# Design review: a minibinder against a Chloroflexota cupin

The target is a cupin from Chloroflexota, possibly a single domain of the protein: MKPDQQYGPVGSRILFENDLVRVWEISLEPGDHLPLHSHALPYLVVTIEATHVRVVEHDGQTYDPTDAPGDVTFREAGQIHELQNISPSRYVNRLIEIKQPHKREE

The starting design is a 65-residue minibinder: NNKFTKKEEKELDIAIAVKGAIPFFETELELKVLIKFLRKFKEKASPKIKKKVQKLIDIIEKLLQ

Predicted complex (target, then binder):
């Protein structure tokens, strides 16, 4: 079932959220994709299980991340893209959104 | 305590995000991922932020022991 809006969630499911972070899991079986989504927050991508994936930006540009298990990438907000698993192996990461600064109690 | 520049504020937000996410990285591999990132981040971070990042590295290293 496709949503009426063009943008889906930035991950497969939410694992945790508080006033500082929102932690997602992305888990893609071979041939699956995370549909077009928009990043409203800056975030970290922590690779758990690496494989050949492709990022397709909304403007049509593509790149294939070379992250290995254990690598972490920081991205600013504003990207609109989808993520494709173009390999015969599963891809897993943790995507950590950084919420507004100074949501600390003090 | 002291005012932070805009660059330092972004660096602090990243450090706070990692600190908050630590409990969701449960395996040795996952925790080593965070240390690897934090070491690279510390290398490029502003001096005030380097000290804060080192404290996070120390916390995660204790978890690995």
């Amino acid at each position: 079932m496709k949503p009426d809006q063009q943008y889906g969630p930035v991950g497969s499911r939410i694992l945790f959220e508080n006033d500082l972070v929102r932690v997602w899991e992305i888990s893609l079986e071979p041939g699956d994709h995370l549909p077009l989504h928009s990043h409203a927050l800056p975030y970290l991508v922590v690779t758990i299980e690496a494989t050949h994936v492709r990022v397709v930006e909304h403007d049509g540009q593509t790149y294939d991340p070379t992250d290995a298990p254990g690598d972490v990438t920081f991205r600013e907000a504003g990207q609109i893209h989808e993520l494709q698993n173009i390999s015969p192996s599963r891809y897993v990461n943790r995507l950590i959104e950084i919420k507004q600064p100074h949501k600390r109690e003090e | 305590n002291n005012k932070f520049t805009k660059k330092e504020e972004k660096e602090l937000d990243i450090a706070i995000a990692v600190k908050g996410a630590i409990p969701f990285f449960e395996t040795e591999l996952e925790l080593k991922v965070l240390i690897k990132f934090l070491r690279k981040f510390k290398e490029k971070a502003s001096p005030k932020i380097k000290k804060k990042v080192q404290k996070l590295i120390d916390i995660i290293e204790k978890l690995l022991q």

All structures and binding outcomes here are computer predictions, and none has been measured.

The binder lays two helices and their connecting loop across the target's strands. On helix 1, Ile14, Ala17 and Ala21 meet target Phe74, Ile98 and Ile96, respectively. The loop sets Phe24 and Phe25 on a largely hydrophobic surface, and helix 2 rests Phe37 on target Leu44 and Val72. Salt bridges join binder Lys10 to target Glu76 and binder Glu30 to target Arg94.

Each candidate changes the incumbent, the best binder so far, and is judged against it.

## The acidic contacts

With Glu30Arg, the predicted association with the target deteriorates. On helix 2, Glu30 lies against target Ile48 and pairs with Arg94, whereas the variant cannot be placed reliably. The change probably turns an attraction into a repulsion between arginines.

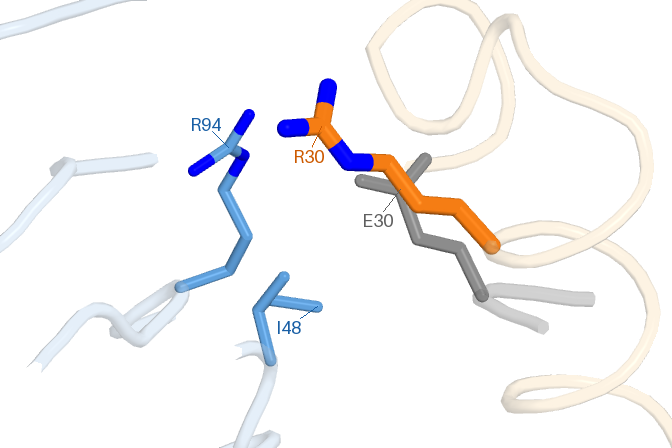
Glu30Arg beside target Ile48 and Arg94, with the old side chain gray, the new one orange and target residues blue. Dashes in these pictures mark polar contacts in a single prediction; the text goes by what most predictions agree on, which may be fewer bonds.

Next to the incumbent, the Asp13Glu candidate is predicted to bind worse. Asp13, on helix 1, touches target Ile98 and Pro101, and the glutamate version has no dependable placement. Since the charge is conserved, the extra length may be the difficulty.

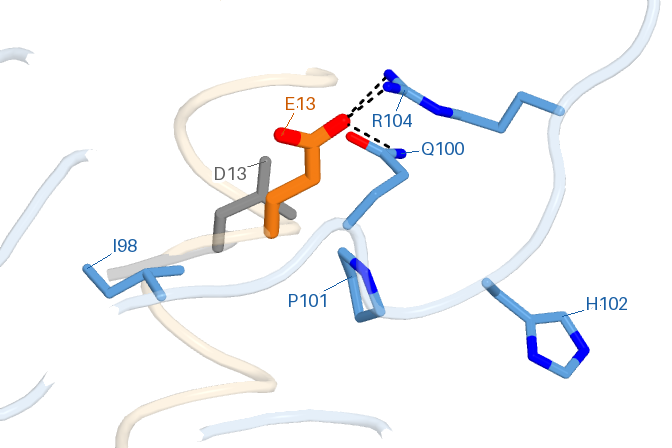
Asp13Glu with target Ile98, Pro101 and His102.

## The nonpolar face of helix 1

Once Ala21Glu is present, the binder's hold is expected to loosen. Ala21 sits against target Ile96. The variant's position is uncertain, but burying a larger, charged group on that hydrophobic side chain would plausibly be costly.

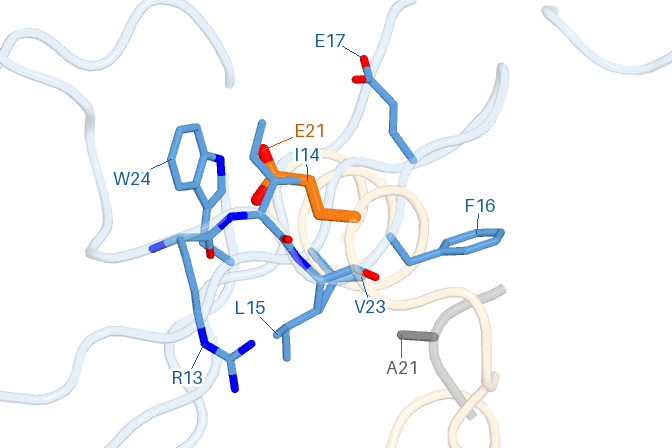
Ala21Glu laid onto the earlier design's pose, near target Leu15, Phe16 and Val23.

Modelled binding moves downward after Ile14Lys and Glu26Thr together. Ile14 covers target Phe74, while Glu26, in the binder's loop, has no lasting partner. No trustworthy complex emerges, and this candidate cannot separate the two effects.

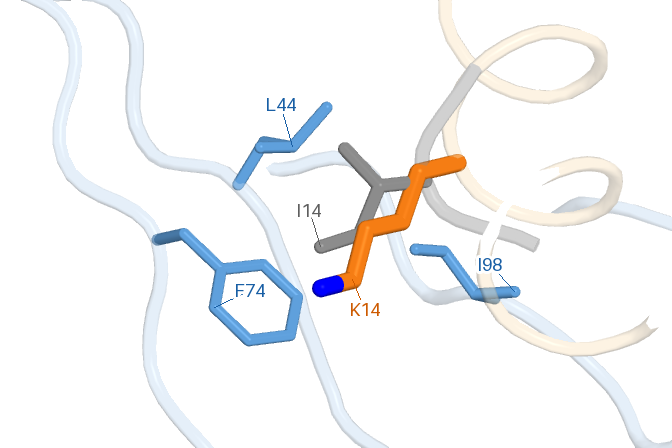
Ile14Lys with target Leu44, Phe74 and Ile98.

The computed effect of Ala17Ile is unfavorable. The methyl group of Ala17 meets target Ile98, and with isoleucine the binding arrangement becomes unclear. The site may lack room for a branched side chain, even a nonpolar one.

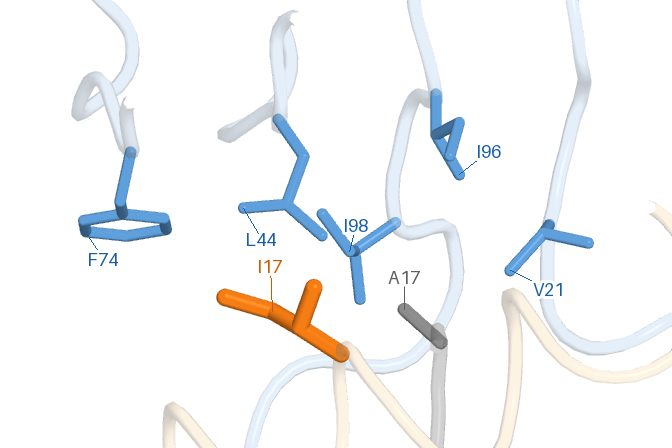
Ala17Ile among target Val21, Ile96 and Ile98.

According to the prediction, Ala17Trp binds worse than the incumbent. An indole replaces the methyl against target Ile98, and the binder finds no settled position. Both larger residues lose ground, which suggests that helix 1 needs a close approach here.

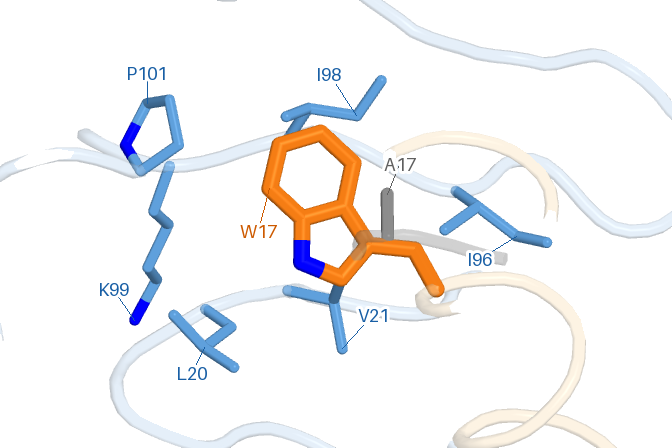
Ala17Trp near target Leu20, Val21 and Ile98.

## Around target Leu44

With Val18Leu and Phe37Ala, the predicted association improves greatly, and both changes are carried forward. On helix 1, Val18 only grazes target Leu44, whereas the longer Leu18 rests against it. On helix 2, Ala37 gives up the phenylalanine's contact with Leu44, keeps target Val72, and meets target Gly70 with a backbone-to-backbone hydrogen bond.

Elsewhere, binder Lys10, Val33 and Lys36 gain contact with target Phe74, Pro69 and Gly70, respectively, while binder Ile16 eases off target Leu20. Removing the ring may let helix 2 approach as leucine takes over at Leu44, but neither change is tested alone.

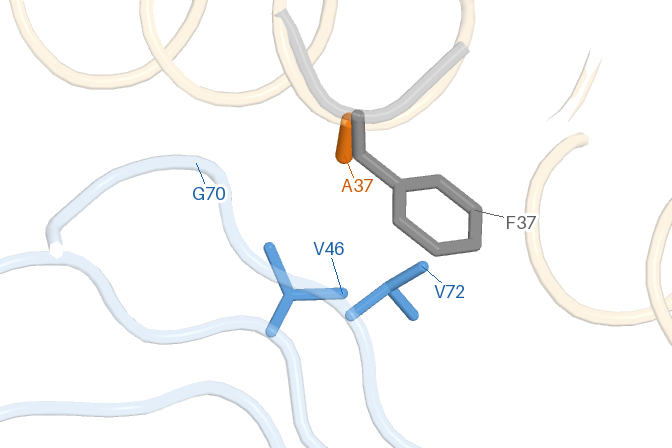
Phe37Ala with target Val46, Gly70 and Val72, the old binder laid onto the new pose.

Against the new incumbent, the candidate combining Ala17Trp and Leu18Phe is predicted to bind far worse. Ala17 and Leu18 fit against target Ile98 and Leu44, and the aromatic pair yields no credible arrangement. Crowding is a reasonable inference, though the share due to Leu18Phe is unknown.

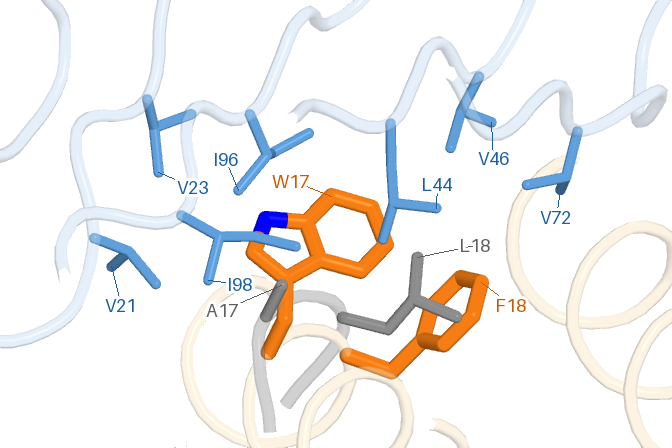
Ala17Trp and Leu18Phe with target Leu44, Val46, Ile96 and Ile98.

With Ile14Lys alone, the binder's hold is expected to loosen sharply. In this incumbent, Ile14 touches both Leu44 and Phe74 of the target, and the lysine variant cannot be positioned with confidence. This particular design may depend on the hydrophobic cover that isoleucine gives.

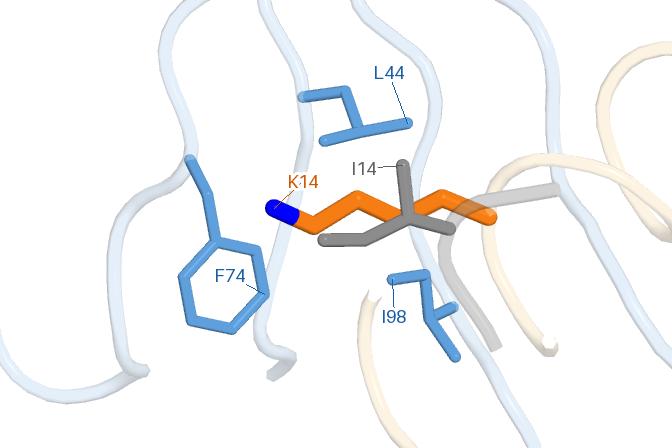
Ile14Lys laid onto the earlier design's pose, with target Leu44, Phe74 and Ile98.

## The loop and the start of helix 2

Modelled binding moves steeply downward after Phe25Leu. The ring of Phe25 spans target Val46, Ile48 and Arg94, while the variant's contacts are unresolved. Leucine is also hydrophobic, so the ring's flat shape and reach probably matter.

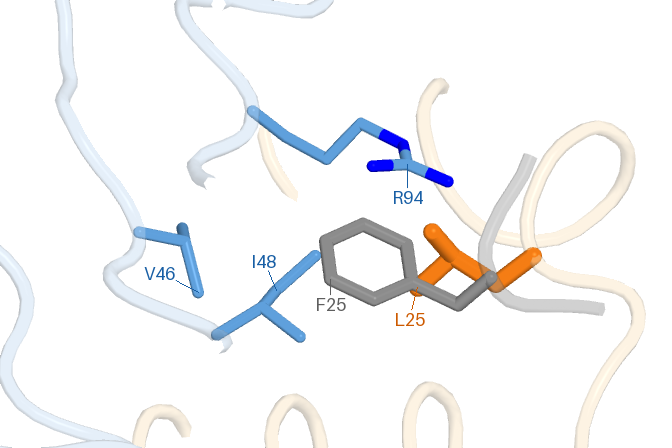
Phe25Leu laid onto the earlier design's pose, with target Val46, Ile48 and Arg94.

The computed effect of Ile16Leu with Phe25Trp is strongly unfavorable. Ile16, on helix 1, only brushes target Leu20, while Phe25 is seated on target Val46, Ile48 and Arg94. The candidate has no reliable fit. Tryptophan may be too large for that seat, but Ile16Leu could also contribute.

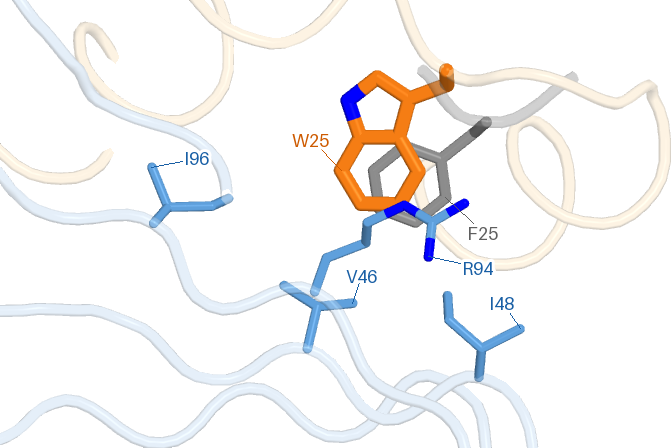
Phe25Trp with target Val46, Ile48, Arg94 and Ile96.

According to the prediction, Leu29Lys binds far better than the incumbent, and the change is kept. Leu29, on helix 2, makes no sustained contact, whereas Lys29 forms a salt bridge with target Glu49. The gain probably comes from adding a complementary charge without giving up an existing interaction.

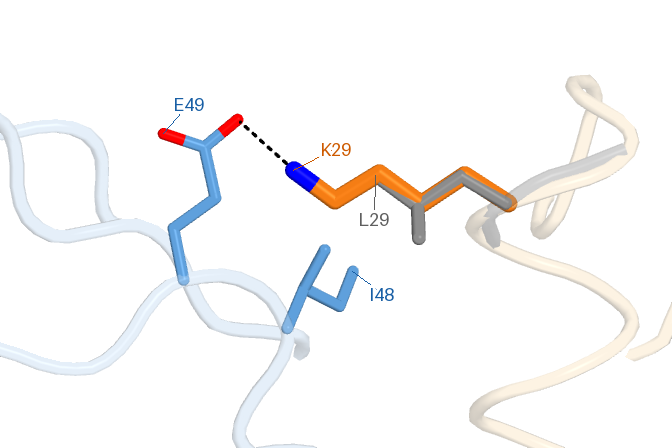
Leu29Lys beside target Ile48 and Glu49.

## The hydrophobic center

With Leu18Ala and Phe24Val, the predicted association deteriorates severely. Leu18 contacts target Leu44. Phe24 lies on target Leu15, Phe16 and Val23, and its backbone hydrogen-bonds to target Arg94. Shortening both leaves the complex ill-defined, probably through lost nonpolar contact, though the cost cannot be divided between them.

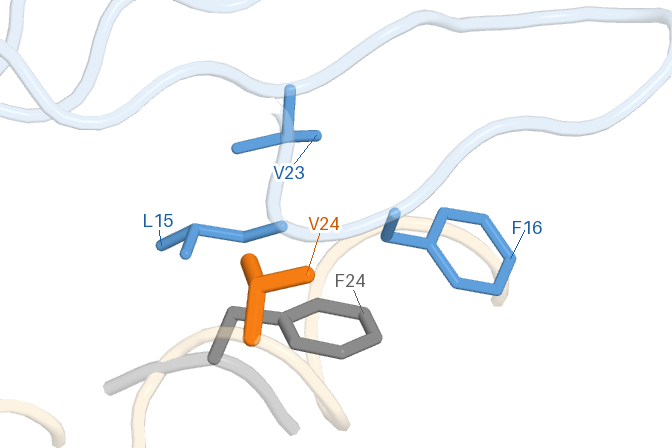
Phe24Val with target Leu15, Phe16 and Val23.

Next to the incumbent that now carries Lys29, the Ile14Lys candidate is predicted to bind about equally well, and it is not retained. Lys14 keeps the isoleucine's contacts with target Leu44 and Phe74, presumably through its aliphatic stem. Binder Ala37 gains target Val46, and binder Lys10 loses Phe74.

The same change is very costly before Leu29Lys. Perhaps the added salt bridge steadies the complex enough to tolerate it, but the local contacts do not explain the difference.

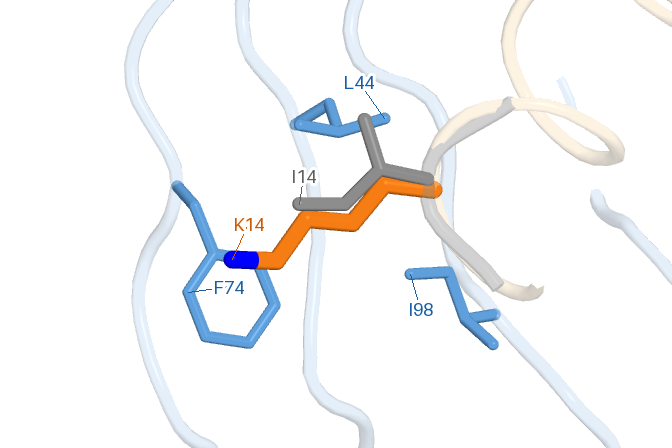
Ile14Lys beside target Leu44, Phe74 and Ile98.

## The binder's N-terminus and loop

With Lys3Pro present, the binder's hold is expected to stay about the same, and the incumbent stands. Neither residue engages the target from this N-terminal loop position, which may be why losing a charge and restricting the backbone matter little.

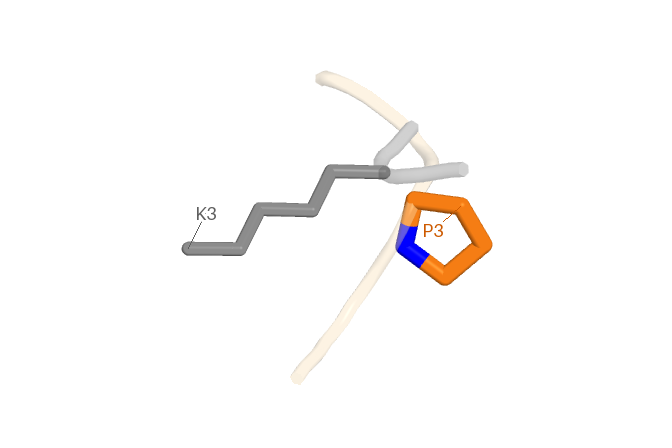
Lys3Pro, with no target residue near enough to draw.

Modelled binding moves far downward after Thr5Trp with Phe25Leu. Thr5, in the N-terminal loop, has no stable target contact, while Phe25 covers target Val46, Ile48 and Arg94. The variant's placement is doubtful. Phe25Leu alone is very damaging in the previous incumbent and could account for this loss, leaving the effect of Thr5Trp unknown.

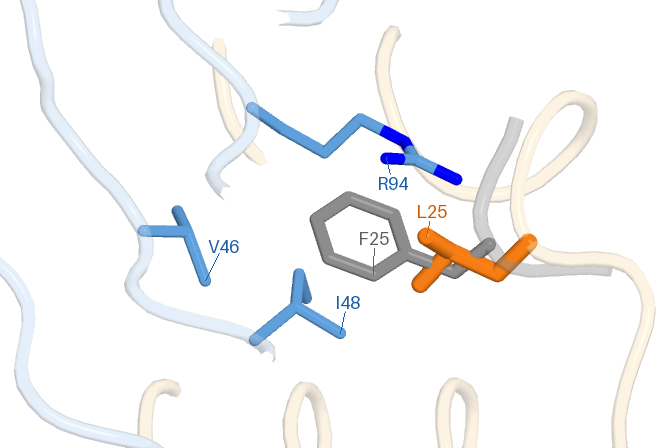
Phe25Leu beside target Val46, Ile48 and Arg94.

## The rim of the interface

The computed effect of Gly20Leu is favorable, and this candidate becomes the incumbent. Binder Gly20, on helix 1, scarcely reaches target Phe16, whereas the new leucine lies against the target's own Leu20 and Val21. Added hydrophobic contact is a likely reason, and leucine also suits a helix better than glycine does.

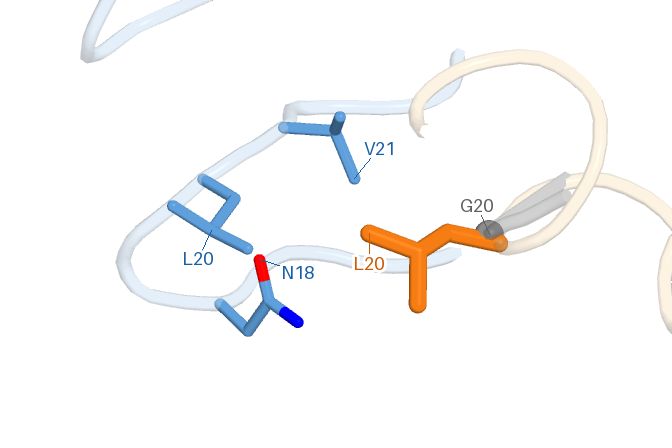
Binder Gly20Leu with target Asn18, Leu20 and Val21.

According to the prediction, Glu9His with Lys36Met binds about as well as the incumbent, and neither change is kept. On helix 1, His9 preserves the glutamate's contact with target His102 and adds Arg104. On helix 2, Met36 touches target Gly70 as lysine does. Binder Asp13 also gains target Ile98, yet the extra contacts bring no clear benefit.

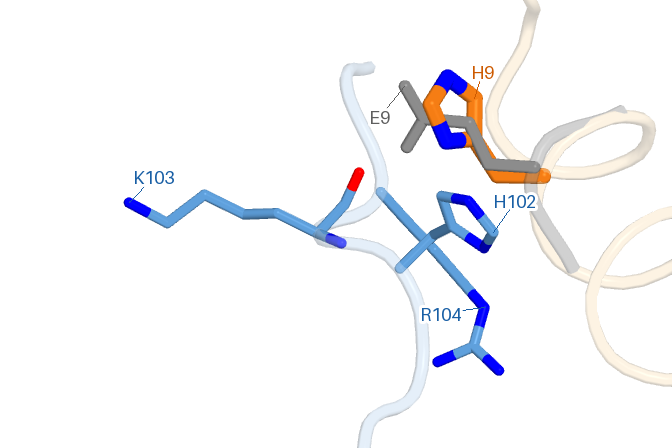
Glu9His with target His102, Lys103 and Arg104.

## The whole interface

The best design carries Val18Leu, Gly20Leu, Leu29Lys and Phe37Ala, and is predicted to bind far better than the start, with a confidently modelled interface.

Its sequence is: NNKFTKKEEKELDIAIALKLAIPFFETEKELKVLIKALRKFKEKASPKIKKKVQKLIDIIEKLLQ

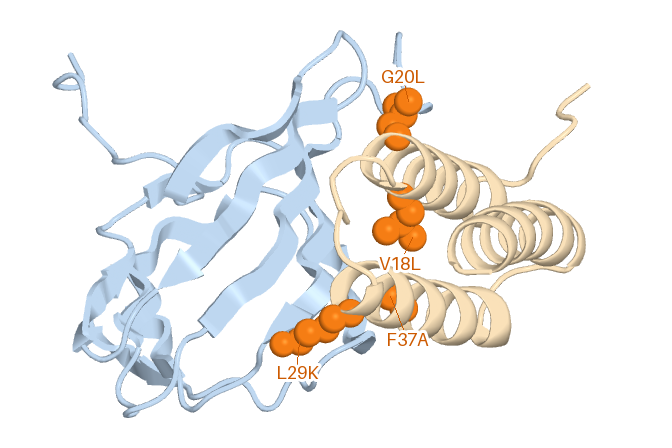
The final complex, with the target pale blue, the binder pale orange and side chains that differ from the start as orange spheres.

The predictions favor a closely fitted hydrophobic center. Binder Ala17 and Ala21 stay small against target Ile98 and Ile96, Phe25 spans target Val46, Ile48 and Arg94, and leucine at binder position 20 extends the contact to target Leu20 and Val21. Binder Leu18 with Ala37 is favored as a pair, covering target Leu44 and hydrogen-bonding to the backbone of Gly70. Binder Phe24 appears worth keeping on target Leu15 and Phe16, though it is tested only alongside another change. Isoleucine is the safer choice at binder position 14, where tolerance of lysine depends on the rest of the design.

Around that center, the predictions favor complementary charges, with binder Lys29 facing target Glu49 and binder Glu30 facing target Arg94. They also prefer the short binder Asp13, which hydrogen-bonds to target His102 in the best design. On the binder, they disfavor bulk at position 17, glutamate at 13 or 21, arginine at 30 and leucine at 25, with tryptophan at 25 also suspect.